# Tuning a nanobody against a ribosomal subunit interface protein

The target is the ribosomal subunit interface protein from Mycobacteriales.

Target sequence: MKSDDEQRDTFGENVLHVGAGFHEKEHPHVLETLSTLGPHLLGRWDPRDIDVEVSLQDRGGKEQRVTLRTSLPGCAPLVAVAENPDITPALNEAKRELIRQLEHQKSARDPMSSRGRHSATIRH

Starting nanobody, numbered sequentially rather than by an antibody scheme: EVQLVESGGGLVQPGGSLRLSCAASGFTFEDYRMSWVRQAPGKGLEWVATIKGFSRRADYVDSVKGRFTISRDNAKKSLYLQMNSLRAEDTAVYYCAKTKNTRTDVDSRGQGTLVTVSS

Co-folded model of the target and the binder:
């Protein structure tokens, strides 16, 4: 498997779509911020099979939130959502929630836990 | 219930073109990568192309690169395959597929549409 640094370096628009709500000038920052997803995805799935979308809702408003949607082979789509008045903290929190969901999948090895999960909401 | 309905096949001369269509229903189309697979007479299934739901990035088997273009319209829940410069070896039944674990691991497919490339 490639190293964590190589996996982060190859994470880009080949697997991530920056969706609605972000200004075009923000796309490089969004990609850089989310690049740490690379080790959690590229080591487990072929990049050709990974599809991630990030979007921003209610920009500048009271319910501003980032949504990460992730499609992977053999899995129901994963959804991670984070509300924050600042975009970068929202990106980081949604990223951490997606990483948590991916790690939880990996640790569930018995036959009952091998049933897929449709999605998860942010835990409190 | 997942339903996939292919159309647009037919008889065409070598060097000709065809456009295949697939109407999808029964699932959240845009959340899934979609594929075209084909089966030549007496052969197993061959993966042809896949397109991602979000980024729309596509990948192709080497034998069709530069000749075939996969595309999708998520609003219409439709998948397409533009086939140019057709060759006799492209003769097959073409299936629209929702794939599972790999590009060739078909979760669901339609009944297919026949493409015949012959002089």
């Amino acid at each position: 498997m490639k190293s964590d640094d190589e996996q982060r370096d190859t994470f880009g628009e080949n697997v991530l779509h920056v969706g609605a709500g972000f200004h075009e000038k923000e796309h490089p920052h969004v990609l850089e911020t989310l690049s740490t997803l690379g080790p959690h995805l590229l080591g487990r799935w072929d990049p050709r099979d990974i599809d991630v979308e990030v979007s921003l809702q209610d920009r500048g408003g009271k319910e501003q939130r980032v949504t990460l949607r992730t499609s992977l082979p053999g899995c129901a789509p994963l959804v991670a959502v984070a509300e924050n008045p600042d975009i970068t903290p929202a990106l980081n929190e949604a990223k951490r929630e997606l990483i948590r969901q991916l790690e939880h999948q990996k640790s569930a090895r018995d036959p009952m836990s091998s049933r897929g999960r449709h999605s998860a909401t942010i835990r409190h | 219930e997942v339903q996939l309905v292919e159309s647009g096949g037919g008889l065409v001369q070598p060097g000709g073109s065809l456009r295949l269509s697939c109407a999808a229903s029964g699932f959240t189309f845009e959340d899934y990568r979609m594929s075209w697979v084909r089966q030549a007479p007496g052969k197993g299934l061959e993966w042809v192309a896949t397109i991602k739901g979000f980024s729309r990035r596509a990948d192709y088997v080497d034998s069709v690169k530069g000749r075939f273009t996969i595309s999708r319209d998520n609003a219409k829940k439709s998948l397409y395959l533009q086939m140019n410069s057709l060759r006799a070896e492209d003769t097959a039944v073409y299936y629209c597929a929702k794939t599972k674990n790999t590009r060739t691991d078909v979760d669901s497919r339609g009944q297919g549409t026949l493409v015949t490339v012959s002089s």

All structures and binding outcomes here are computer predictions, not measurements.

## CDR1 and CDR2 around target D51

Trial 1 swaps G to P at position 53 and T to S at position 102 of the binder. Modeling suggests that it gains affinity. P53 trades glycine's backbone hydrogen bond to target D51 for packing against target D51 and S71, and the pose shifts. Position 102 makes no steady contact either way. Proline may usefully stiffen CDR2, though neither swap is tested alone. This design becomes the baseline, the best so far, on which further swaps are made.

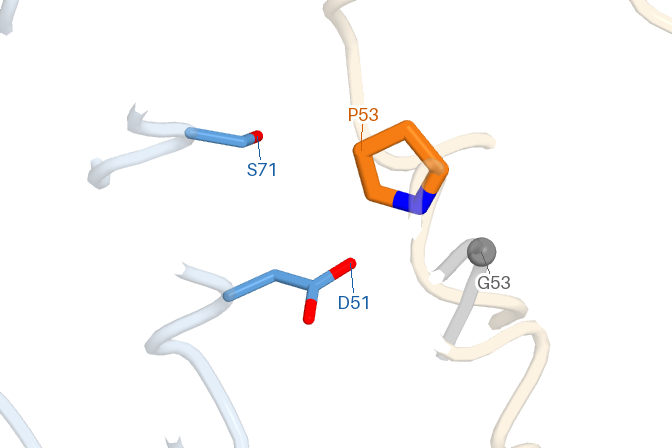
G to P at position 53 near target D51 and S71, with old side chains gray, new ones orange and target residues blue. In every panel, a dashed line is a polar contact in that particular model; only those that persist from model to model count as bonds in the text.

Trial 2 swaps P to G at position 53 and R to G at position 56. Once these are made, the binder is expected to grip more loosely than the baseline. Glycine recovers its backbone bond but gives up proline's packing, and binder S55 loses a hydrogen bond to target D51. Position 56 has no lasting contact. Two added glycines may leave the loop too flexible, and the baseline stays.

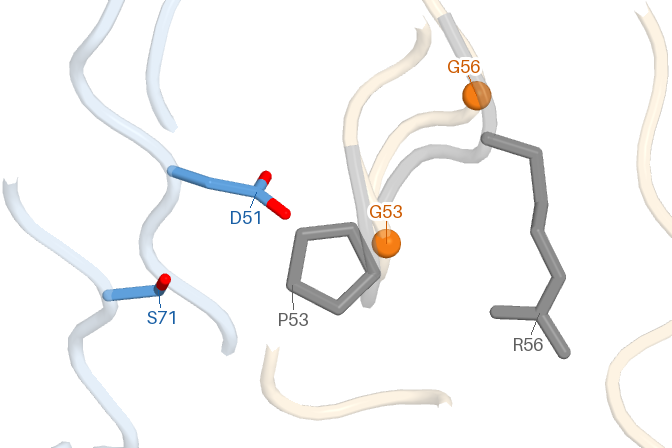
Glycines at positions 53 and 56, with target D51 and S71.

Trial 3, R to I at position 33 and V to L at position 106, is predicted to be roughly affinity-preserving. I33 loses arginine's salt bridge to target D49 and contact with target P73, but still touches D49 and adds a backbone hydrogen bond to target S71. These changes may offset each other. Binder S55 again loses a hydrogen bond, and position 106 makes no steady contact. Neither swap is kept.

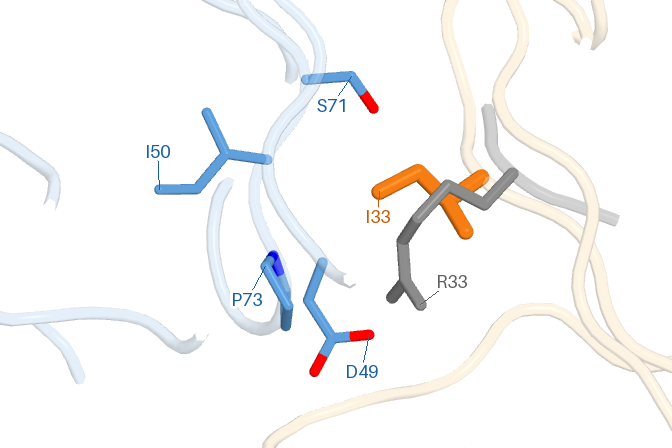
R to I at position 33, near target D49, S71 and P73.

Trial 4 pairs D to Y at position 31 with S to L at position 55, a combination computed to be unfavorable. Y31 adds packing and a hydrogen bond with target R69. L55 reaches target V15, L16 and H17 but lacks the hydroxyl that bonded to target D51. The pose shifts, so the larger side chains may disturb the fit despite their extra contacts. Both are dropped.

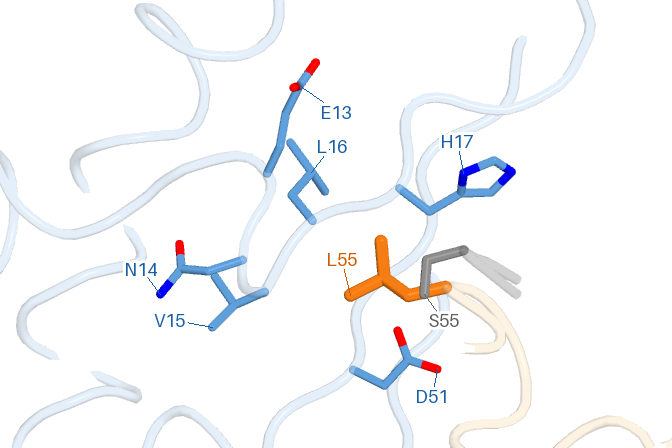
S to L at position 55, beside target V15, L16, H17 and D51.

Trial 5 swaps K to N at position 52 and S to A at position 55. The predicted outcome against the baseline is a large loss. K52 had donated hydrogen bonds to the backbone of target N14, P47 and I50, while S55 bonded to target D51. Asparagine is probably too short to replace lysine, and alanine has no hydroxyl, but the variant cannot be placed reliably enough to check.

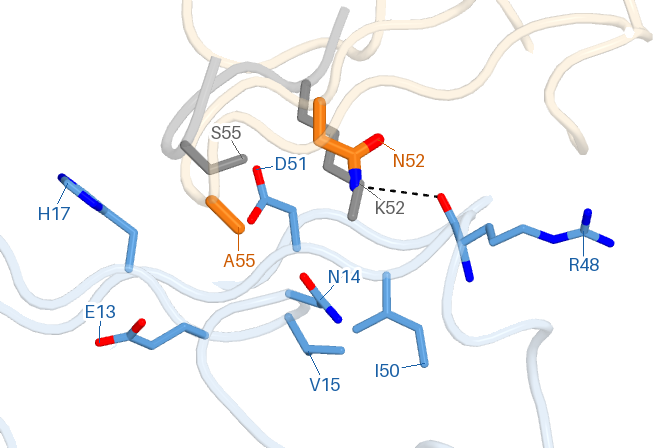
K to N at position 52 and S to A at position 55, near target N14, I50 and D51.

Trial 6 swaps R to F at position 33 and V to I at position 106. The computed verdict is improved binding. F33 gives up the salt bridge but, in a shifted pose, extends its packing from target D49 and P73 to I50, D51 and S71. Position 106 still has no steady partner, so the flat, nonpolar ring is the likelier contributor. Both swaps enter the baseline.

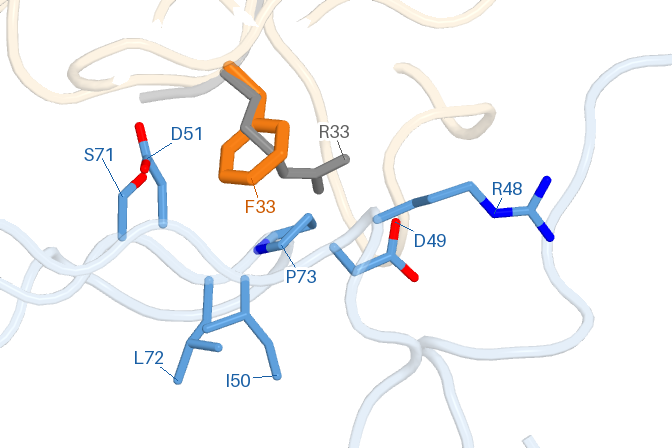
R to F at position 33, among target D49, I50, D51, S71 and P73.

## The loops around target R48, D49 and S71

Trial 7, R to W at position 103 and D to V at position 105, is modeled as strongly affinity-lowering. Binder R103 had formed a salt bridge and backbone hydrogen bond with target D49, while resting against the like-charged target R48. W103 manages only a hydrogen bond to D49. The lost charge pairing may matter, although position 105, without steady contacts, could affect loop shape. The baseline stands.

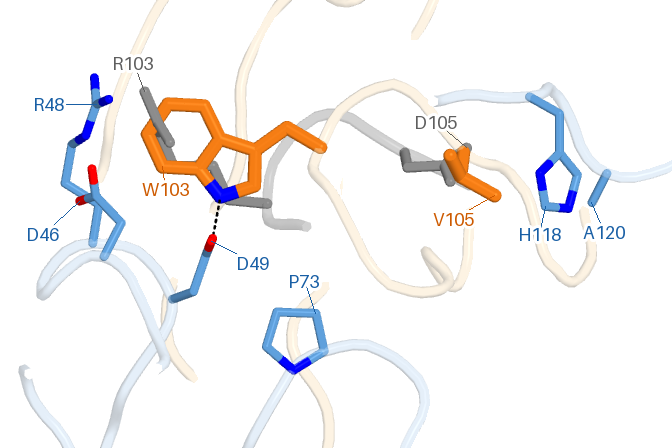
R to W at position 103 and D to V at position 105, with target R48 and D49.

Trial 8 swaps Y to E at position 32, F to L at position 33, S to A at position 55 and R to L at position 103. The prediction is highly unfavorable. No trustworthy pose emerges, so only the old contacts offer clues. Binder Y32 merely grazed the target, but the set also removes the F33 ring and the R103 salt bridge, and their costs cannot be separated.

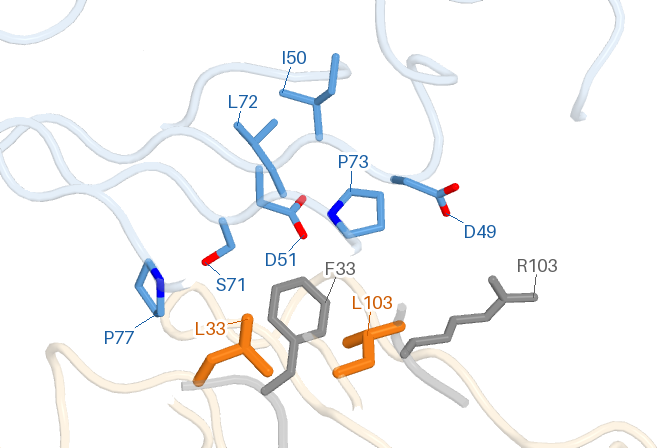
Leucines at positions 33 and 103, with target D49, S71 and P73.

Trial 9 swaps R to S at position 57 and R to A at position 103. Relative to the baseline, the modeled outcome is a large loss. S57 loses arginine's hydrogen bond to the target E13 backbone and its packing against target N14. In the shifted pose, A103 keeps the backbone bond to target D49 but no salt bridge, again suggesting that this baseline benefits from the charge.

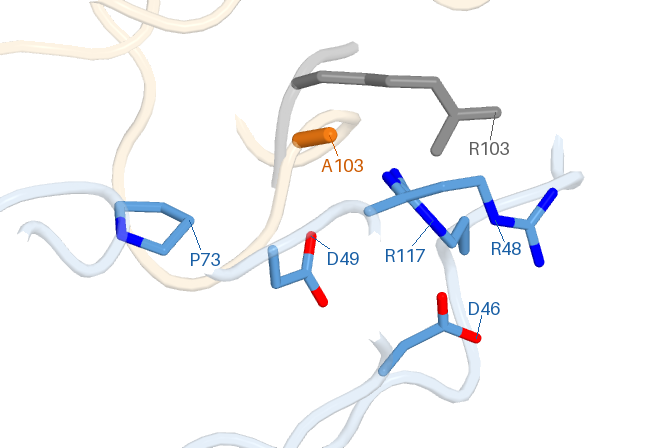
R to A at position 103, near target R48 and D49.

Trial 10 swaps F to A at position 33 and D to N at position 59. The predicted verdict is reduced binding. A33 keeps none of the ring's contacts, and neutral N59 only brushes target R48, where aspartate made a salt bridge. The pose also moves. Lost packing, lost charge or both could be responsible, and neither swap is kept.

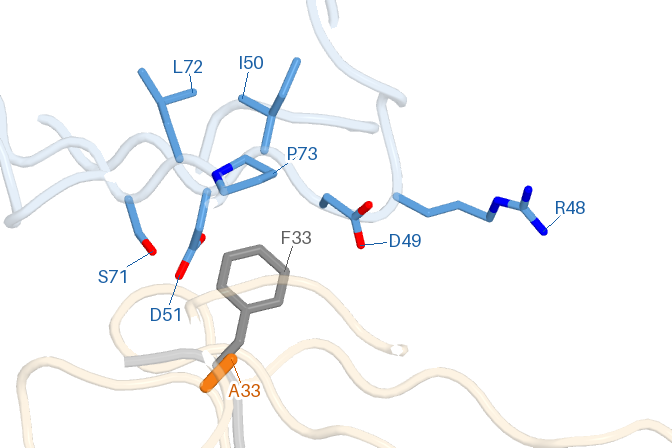
F to A at position 33, facing target D49, I50, D51 and S71.

Trial 11 combines D to Y at position 31, F to R at position 54, R to D at position 103 and D to L at position 105. It is predicted to be strongly affinity-lowering. Binder D31 had paired with target R69, and binder F54 had lain across target strand residues including V52, E53 and R69. An aspartate at 103 might also repel target D49, but without a dependable pose the new contacts are unknown.

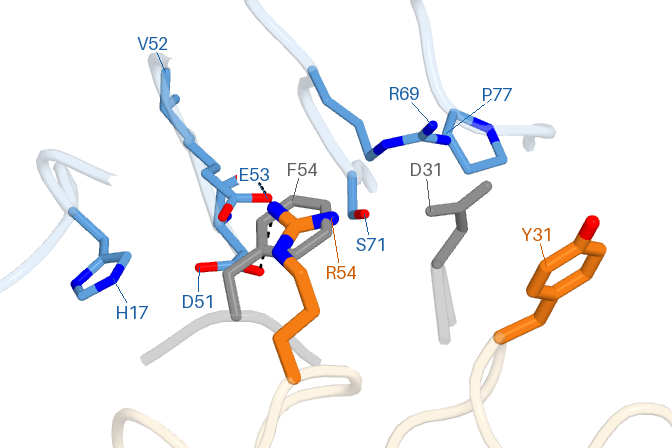
F to R at position 54 and D to Y at position 31, near target E53, R69 and P77.

Trial 12 swaps F to R at position 33 and T to N at position 99. The computed verdict is greatly reduced binding. R33 regains its salt bridge to target D49 but packs less widely, while binder R103 loses its own bridge to that residue. The arginines may compete for one carboxylate. N99 also loses threonine's faint contact with target P73. The trial 6 design remains the baseline.

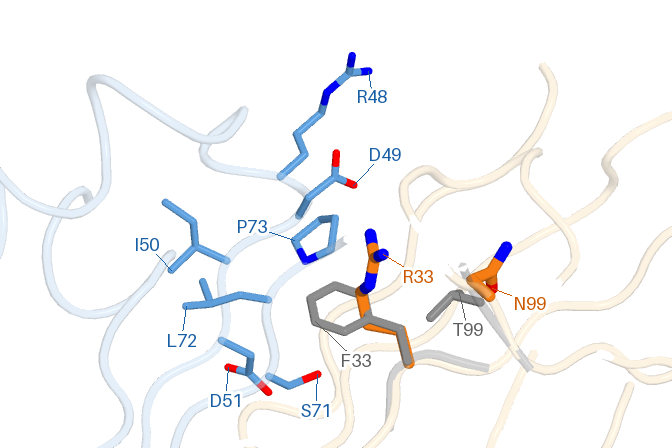
F to R at position 33 and T to N at position 99, with target D49 and P73.

## Target N14 to H17 and the neighboring strands

Trial 13 swaps S to T at position 55, R to G at position 56, R to V at position 57 and T to G at position 104. Modeling suggests that the binder gains affinity. T55 packs against target V15, L16 and H17, as leucine did, while also offering target D51 a hydroxyl. V57 still touches target N14, and the glycines make little or no contact. As the pose shifts, binder S102 engages target R48 and D49, and binder D59 loses its salt bridge. No single swap can be credited, and all four join the baseline.

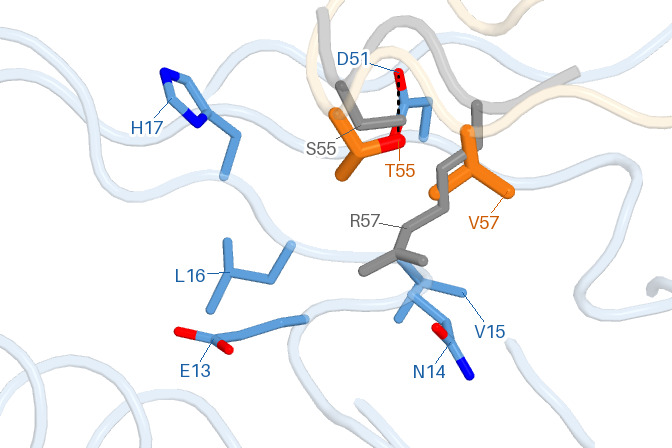
S to T at position 55 and R to V at position 57, beside target N14 to H17 and D51.

Trial 14 swaps F to K at position 54 and S to R at position 102. With these made, the binder is expected to grip far more loosely than the baseline. F54 had covered target D51 to E53 and R69 to S71, while S102 bonded to target D49. Flexible, charged lysine probably replaces the ring poorly, and arginine might repel target R48, though the variant's placement is uncertain.

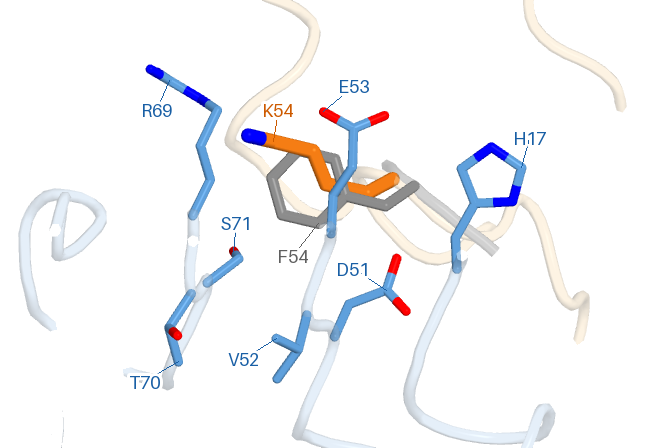
F to K at position 54, laid onto the earlier design's pose near target D51, E53 and R69.

Trial 15, F to W at position 33 and V to R at position 57, is modeled as strongly affinity-lowering. W33 reaches target R48 and hydrogen bonds to target S71, but leaves target D51. Binder D31 and Y32 lose contacts with target S71 and P77, respectively. R57 touches target N14 just as valine did, so the bulkier ring disturbing CDR1 is a plausible cause.

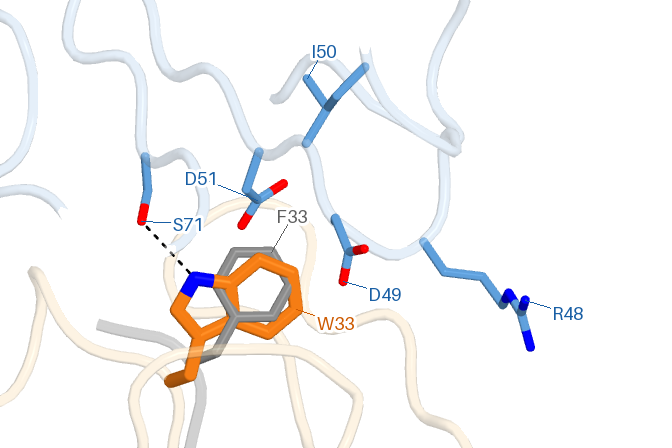
F to W at position 33, among target R48, D49, D51 and S71.

Trial 16 pairs S to G at position 102 with G to T at position 104, with essentially no predicted effect. G102 gives up serine's hold on target R48 and D49, but binder R103 picks up contacts with both, which may compensate. Position 104 has no steady partner either way. The baseline is unchanged.

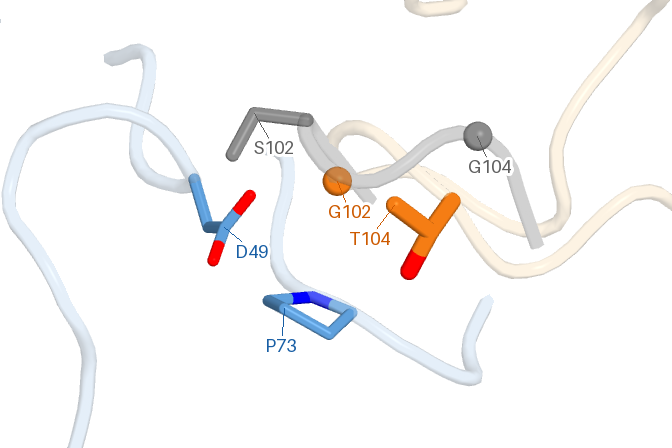
S to G at position 102 and G to T at position 104, with the old binder laid onto the new pose near target D49 and P73.

Trial 17 swaps D to I at position 31 and F to Y at position 33. Compared with the baseline, the predicted outcome is a loss. I31 retains its backbone bond and packing but cannot form the salt bridge to target R69. Y33 gains hydrogen bonds to the target backbone from R48 to I50, yet stops packing against target I50 and D51. The new bonds apparently do not repay these losses.

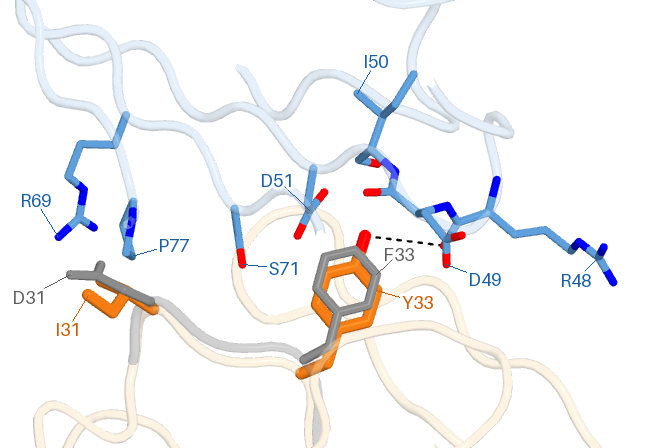
F to Y at position 33 and D to I at position 31, near target I50, D51 and R69.

Trial 18 swaps Y to N at position 32 and V to P at position 57. The computed verdict is greatly reduced binding. Y32 had rested against target P77, and V57 against target N14. Asparagine offers less packing surface and proline may distort CDR2 here, but no reliable pose is available to support either idea.

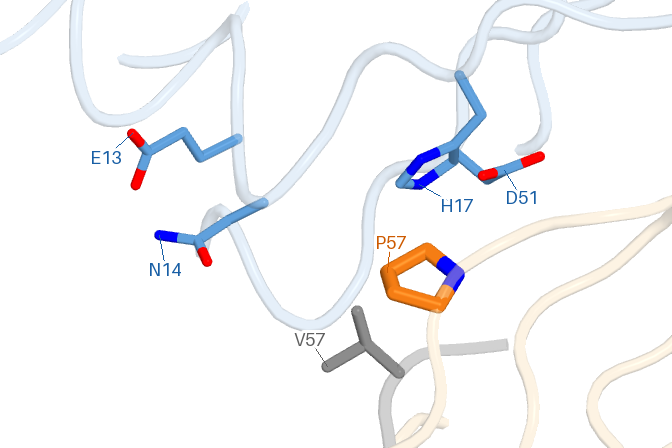
V to P at position 57, near target E13 and N14.

## The whole interface

The best design comes from trial 13 and is predicted to bind far better than the start. It carries F33, P53, T55, G56, V57, S102, G104 and I106.

Final sequence: EVQLVESGGGLVQPGGSLRLSCAASGFTFEDYFMSWVRQAPGKGLEWVATIKPFTGVADYVDSVKGRFTISRDNAKKSLYLQMNSLRAEDTAVYYCAKTKNSRGDIDSRGQGTLVTVSS

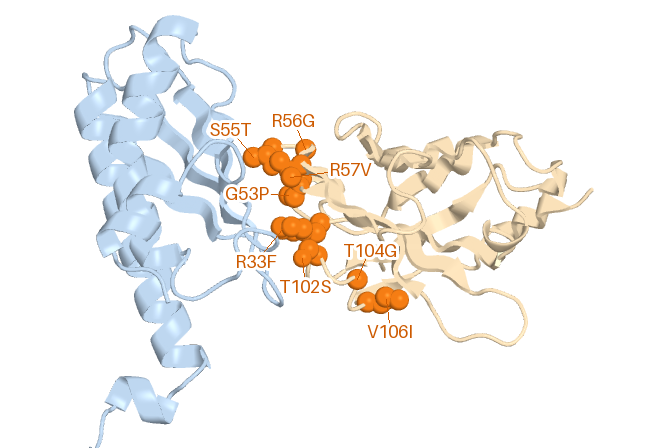
The final complex, with the target pale blue, the binder pale orange and side chains that differ from the start as orange spheres.

The predictions favor a binder that surrounds target D51, with phenylalanines at positions 33 and 54, proline at 53 and a small hydroxyl-bearing side chain, preferably threonine, at 55. They also favor lysine at 52 to reach the target backbone, aspartate at 31 opposite target R69, tyrosine at 32 against target P77, and a CDR3 that hydrogen bonds to target D49 through position 102 or 103.

They disfavor alanine or larger rings at 33, positive charge at 54, leucine at 55, proline at 57, and removing R103 while it pairs with target D49. Because every trial combines swaps, each of these preferences remains an inference.